The target is a STAS/SEC14 domain-containing protein from Pseudoalteromonas.

Target sequence: MREHGNFEMYIKGQTIVVDAMGAWNLETALRWSDEYQKNVHLLAGKPWACLVNLTQFELLVPEAWAHIKRYSQWSNEQNQQYEAVVCGASYQQALVEMIHEAIPNVDTQIFLNLGDAKSWLAHKGMFYEQ

Starting minibinder: RRRRRRRRRRSAAALLNPGNLTRAERIQDLRDAAKFYSRALRYLRRLVKQARGKDPEKYRHYTRLYRRYYSYYLRLLRELAAQ

The predicted pose of the binder on its target:
Amino acid sequence: MREHGNFEMYIKGQTIVVDAMGAWNLETALRWSDEYQKNVHLLAGKPWACLVNLTQFELLVPEAWAHIKRYSQWSNEQNQQYEAVVCGASYQQALVEMIHEAIPNVDTQIFLNLGDAKSWLAHKGMFYEQ
Amino acid sequence: RRRRRRRRRRSAAALLNPGNLTRAERIQDLRDAAKFYSRALRYLRRLVKQARGKDPEKYRHYTRLYRRYYSYYLRLLRELAAQ
């Protein structure tokens, strides 16, 4: 695979936080889903949220896109209630809207900066700042 | 008749990872990815046009990104045509 990409993921409050970087191949998406499903499992006994930062993100190769979409649909059935996504460019916003159409049980919002996304989730009781 | 059974908790991987998908599911994934790429290319084309002659860094960045998306899109179309 020519592409690589990376991410960082951690839990804060009842929110899974993901920083996505670069261009993801399928191997990176599989690493993501492995970690993601473990974190969902830890939180899904209660309502939970996701915060995704796409400001350093470029692309998903086709097989990675399909894989991410299937996991989003799965988590839609795992008691997820909110998702905030931070986009740096309009093409990223359009891509996120396609995923969010597939997760109708989740209250989704797109933001232009990380601070607003965090405030929104904090207002919902899902996130806190230190 | 007893409705069953509580499904054992399986990892999402057993259902969702690519090696476990049916042919119909793989074809649907190709179609979904093609829709995604088509939409991304429209927005990237606008970003290239907006940057042209005004912001050389953004122009180079979005042009490179457009070409990468376009290359993958053509691969998707060939794969779909082969189904």

Every structure and binding effect described here is computed, not measured.

## Position 33

A33S is predicted to be harmless. In the binder's third helix, Ala33 rests against the target's Pro62. Serine keeps that contact and hydrogen-bonds to the proline's backbone, to no evident benefit. The starting design remains the template.

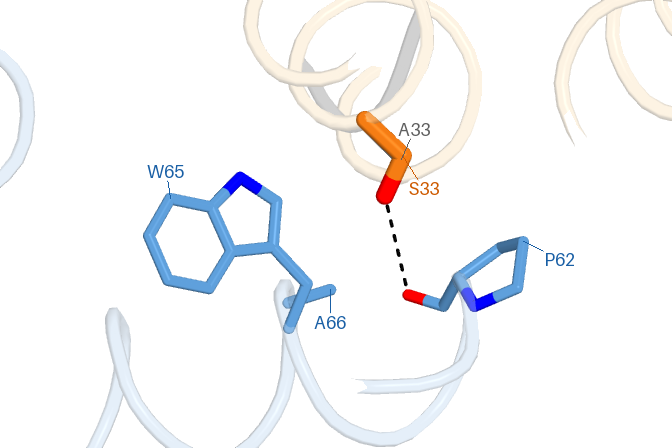
A33S beside target Pro62, Trp65 and Ala66, with the old side chain gray, the new one orange and target residues blue. Each close-up shows one of several predicted models, with close polar atoms joined by dashes; the discussion ignores those that don't recur across predictions.

## Positions 13, 44 and 47

Together, A13K, L44I and L47E leave predicted binding about the same. In helix 2, Lys13 trades alanine's backbone hydrogen bond to target Tyr71 for a salt bridge with Asp34. In helix 3, Ile44 still touches target Tyr91, while Glu47 leaves that ring to hydrogen-bond with Ser90. Gains and losses may cancel, and none is kept.

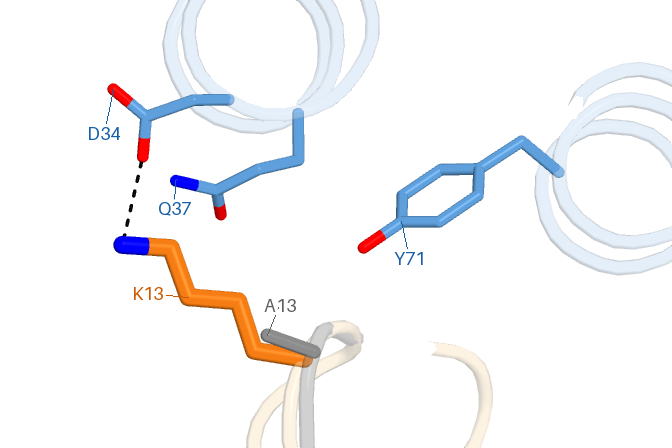
A13K with target Asp34, Gln37 and Tyr71.

## Positions 21, 33 and 37

The variant with L21A, A33E and Y37F ranks lower. Shortening the loop residue Leu21 removes its contact with target Arg70, and Glu33 lies against Trp65 and Ala66 instead of Pro62. Phe37 lacks the hydroxyl that bonded to the target's Leu60 backbone. Hydrogen bonds to target Tyr71 also disappear, so blame cannot be assigned.

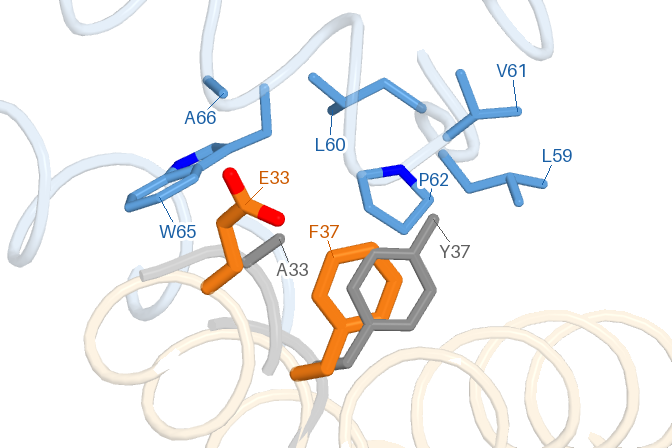
Y37F and A33E near target Leu60, Pro62, Trp65 and Ala66.

## Position 68

R68Q makes no real difference to the ranking. Arg68, in helix 4, forms salt bridges with target Glu3 and Glu58, whereas neutral glutamine keeps only the contact with Leu59. Binder Tyr72 also loses Glu3. These charge pairs seem dispensable, perhaps because water competes for them.

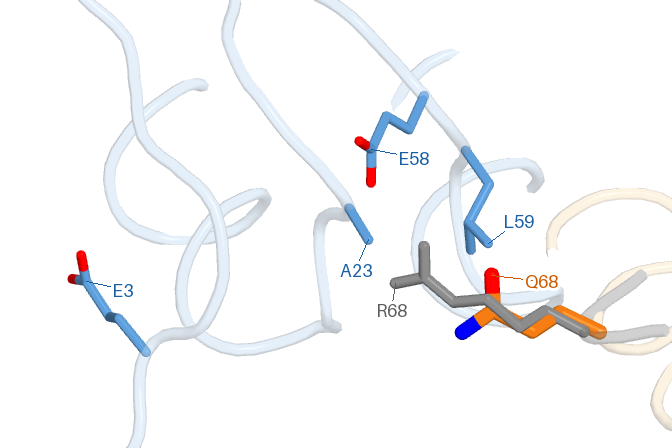
R68Q with target Glu3, Glu58 and Leu59.

## Position 16

Predicted binding holds steady with L16F. Leu16 nestles among target Arg70, Tyr71 and Trp74. Phenylalanine keeps both aromatic partners and exchanges Arg70 for Gln37, but binder Ala12 and Ala13 lose their hold, which may offset any benefit of the ring.

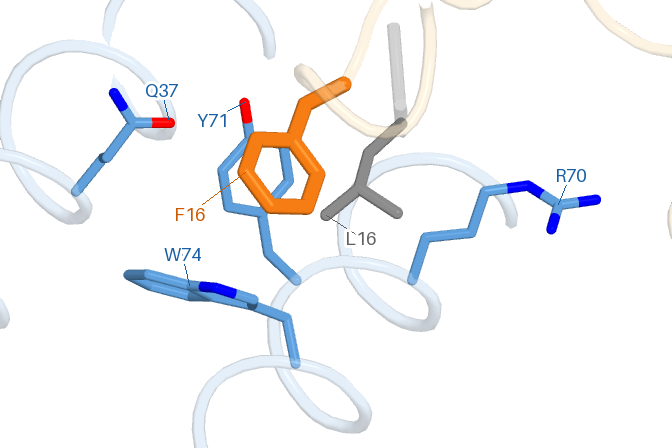
L16F among target Gln37, Arg70, Tyr71 and Trp74.

## Positions 33, 37 and 72

A33V, Y37I and Y72K together are expected to reduce affinity sharply. Val33 moves from target Pro62 to Trp65, and Ile37 cannot hydrogen-bond to the Leu60 backbone. Lys72 pairs with target Glu63 but gives up tyrosine's contacts with Glu3 and Val61. The binder settles differently, plausibly because two rings flanking Pro62 are gone, though no swap is isolated.

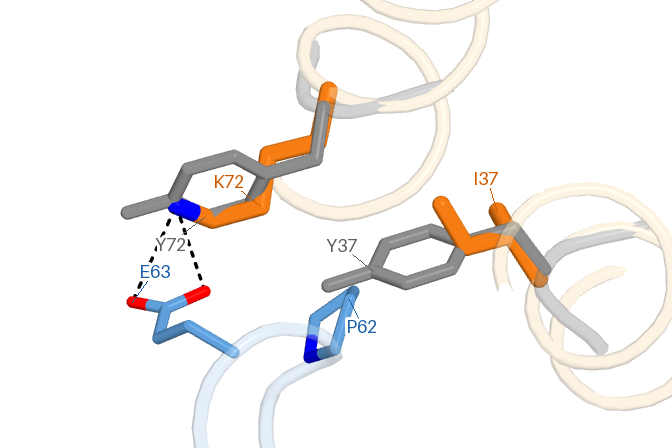
Y72K and Y37I near target Pro62 and Glu63, with the old binder laid onto the new pose.

## Positions 33, 36 and 39

The combination of A33P, F36Y and R39N is predicted to be harmless. Pro33 touches target Trp65, and Tyr36 preserves phenylalanine's contacts with Trp65, Leu95 and Met98. The shorter Asn39 only grazes target Ala94 and Met98, which arginine lay against. Retaining a ring on this hydrophobic patch may be enough. The template is unchanged.

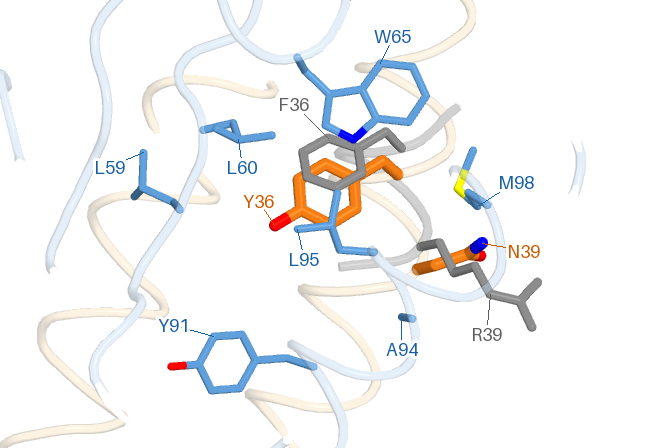
F36Y and R39N with target Trp65, Ala94, Leu95 and Met98.

## Position 39

With R39K, the design ranks about level. Lysine lies along target Ala94 and Met98 as arginine did, suggesting that either side chain's aliphatic stem serves in this template.

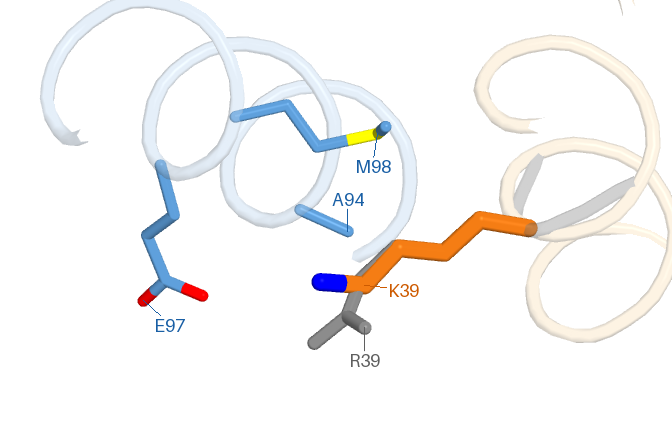
R39K beside target Ala94, Glu97 and Met98.

## Positions 9, 35 and 65

Predicted binding is much weaker with R9E, K35W and L65F. Position 9 has no steady target contact either way. Trp35 leans on target Met98, which lysine merely brushed, and Phe65 adds Leu59 to leucine's partners, Glu58 and Tyr91. Binder Ala13 loses its bond to target Tyr71, but tolerated variants lose that too. The contacts do not explain the drop.

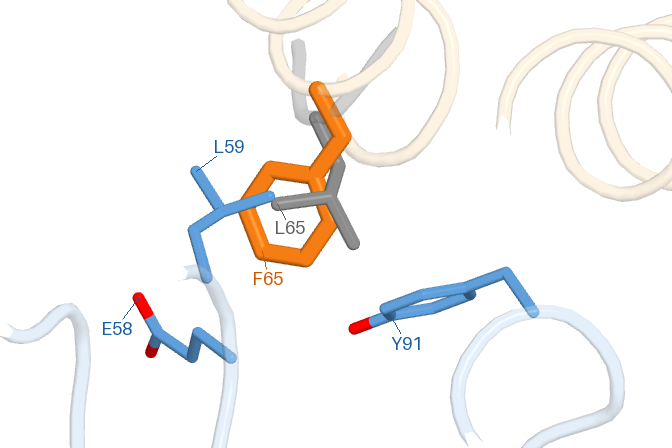
L65F with target Glu58, Leu59 and Tyr91.

## Positions 16, 33 and 35

L16T, A33W and K35F are jointly predicted to be very harmful. Small, polar Thr16 abandons target Tyr71 and Trp74 and scarcely reaches Arg70, and binder Ala12 loses both rings too. Trp33 spreads over target Pro62, Trp65 and Ala66, while Phe35 finds no steady partner. Lost hydrophobic cover at 16 or crowding at 33 could be responsible.

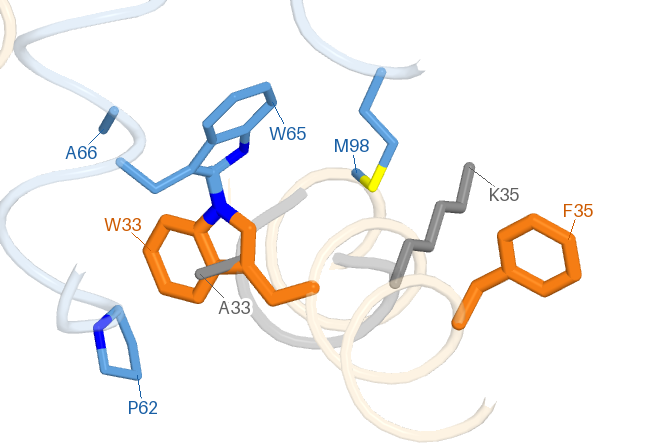
A33W and K35F near target Pro62, Trp65, Ala66 and Met98.

## Position 32

D32E has little effect on predicted affinity. The longer acid, in helix 3, preserves the salt bridge with target Lys69 and also reaches Trp65. Either carboxylate appears adequate, and aspartate stays.

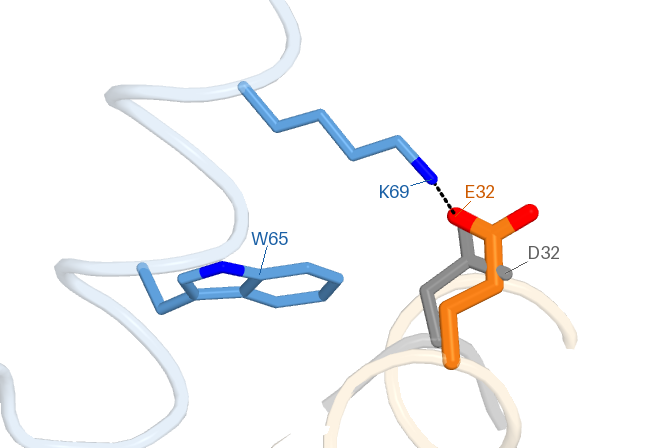
D32E with target Trp65 and Lys69.

## Position 36

F36H is expected to enhance affinity. Histidine retains target Trp65 and Leu95, exchanges Met98 for Ala94, and hydrogen-bonds to the Ala94 backbone. Nearby, binder Lys35 takes up Met98 and Tyr43 bonds to target Glu97. A compact ring with polar nitrogens may suit this site by combining packing with hydrogen bonding. This variant becomes the template.

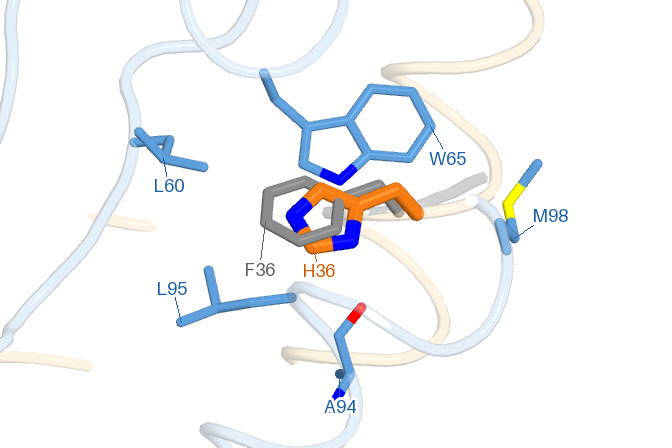
F36H among target Trp65, Ala94, Leu95 and Met98.

## Position 3

R3L neither raises nor lowers the ranking appreciably. Neither side chain makes steady contact with the target from this spot in helix 1, and the swap is dropped.

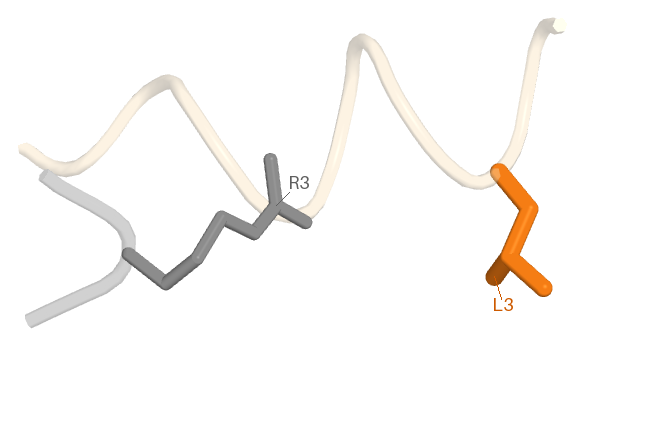
R3L, with the old binder laid onto the new pose and no target residue close enough to draw.

## Positions 4, 41 and 73

Predicted binding is stronger with R4S, L41A and Y73W. These positions, in helices 1, 3 and 4, have no steady target contact before or after. Elsewhere, binder His36 gains target Met98 while losing its Ala94 bond, Tyr37 reaches Trp65, and His61 reaches Tyr91. The effect is presumably indirect, perhaps through how the helices sit together, and no single swap can be credited. All three enter the template.

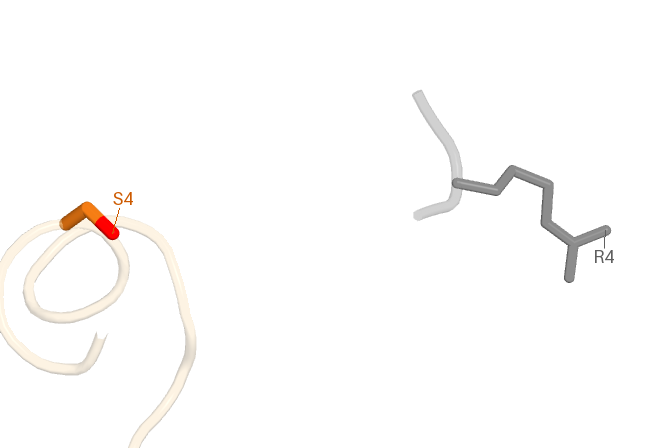
R4S, with the old binder laid onto the new pose and no target residue within drawing range.

## Position 39 in the current template

This time R39K ranks far lower. Arg39 now lies against target Met98 and forms a salt bridge with Glu101. Lysine instead takes Ala94 and Glu97, the binder repositions, and its His61 and Tyr62 lose target Tyr91. The earlier template lacked the Glu101 bridge, which may be why it tolerated the same swap.

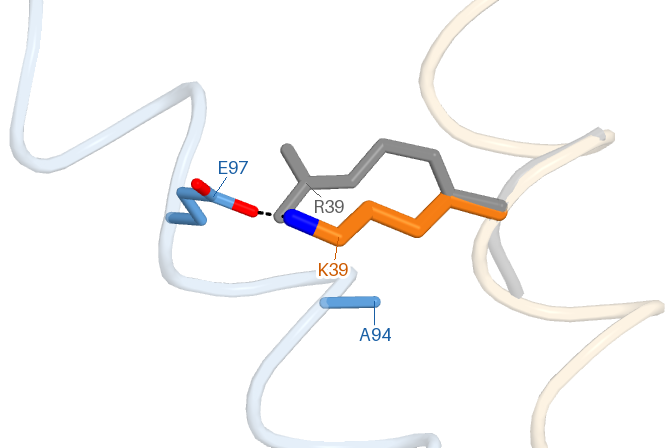
R39K with target Ala94 and Glu97, the old binder laid onto the new pose.

## Position 21

L21F is expected to reduce affinity greatly. Phenylalanine still touches target Arg70, but the binder shifts: its Ala13 and Asn17 lose their hydrogen bonds to Tyr71, and Leu16 loses Trp74. The rigid ring probably fits this loop poorly and dislodges the neighbouring segment. Leucine stays.

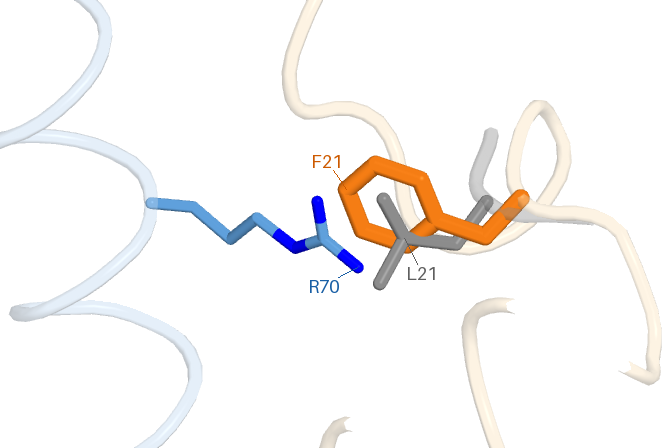
L21F beside target Arg70, with the old binder laid onto the new pose.

## What the target wants

The best design carries R4S, F36H, L41A and Y73W. It ranks far higher than the start, and its interface is confidently predicted.

Final sequence: RRRSRRRRRRSAAALLNPGNLTRAERIQDLRDAAKHYSRAARYLRRLVKQARGKDPEKYRHYTRLYRRYYSYWLRLLRELAAQ

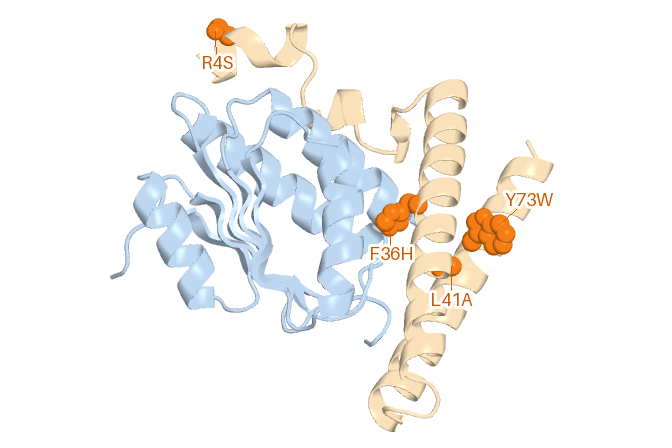
The final complex, with the target pale blue, the binder pale orange and side chains that differ from the start as orange spheres.

The predictions favor hydrophobic cover for target Arg70, Tyr71 and Trp74, with leucine at binder position 21 and leucine or, in the starting template, phenylalanine at 16. Centrally they favor His36, which in the final model hydrogen-bonds to target Trp65 and touches Met98, with Arg39 reaching Glu101. Binder Tyr37 and Tyr72 flank target Pro62, and Tyr37 bonds to the Leu60 backbone. Binder Tyr43, Leu47, His61, Tyr62 and Leu65 surround target Tyr91, while acids at 29 and 32 meet Arg70 and Lys69. Arg68's salt bridges appear optional.

The clearest swaps to avoid in the final design are L21F and R39K. Large residues at 33, aromatics at 35 and loss of either tyrosine flanking Pro62 are also suspect, although they appear only in combinations. Positions away from the interface deserve attention too, since changing them can improve predicted binding.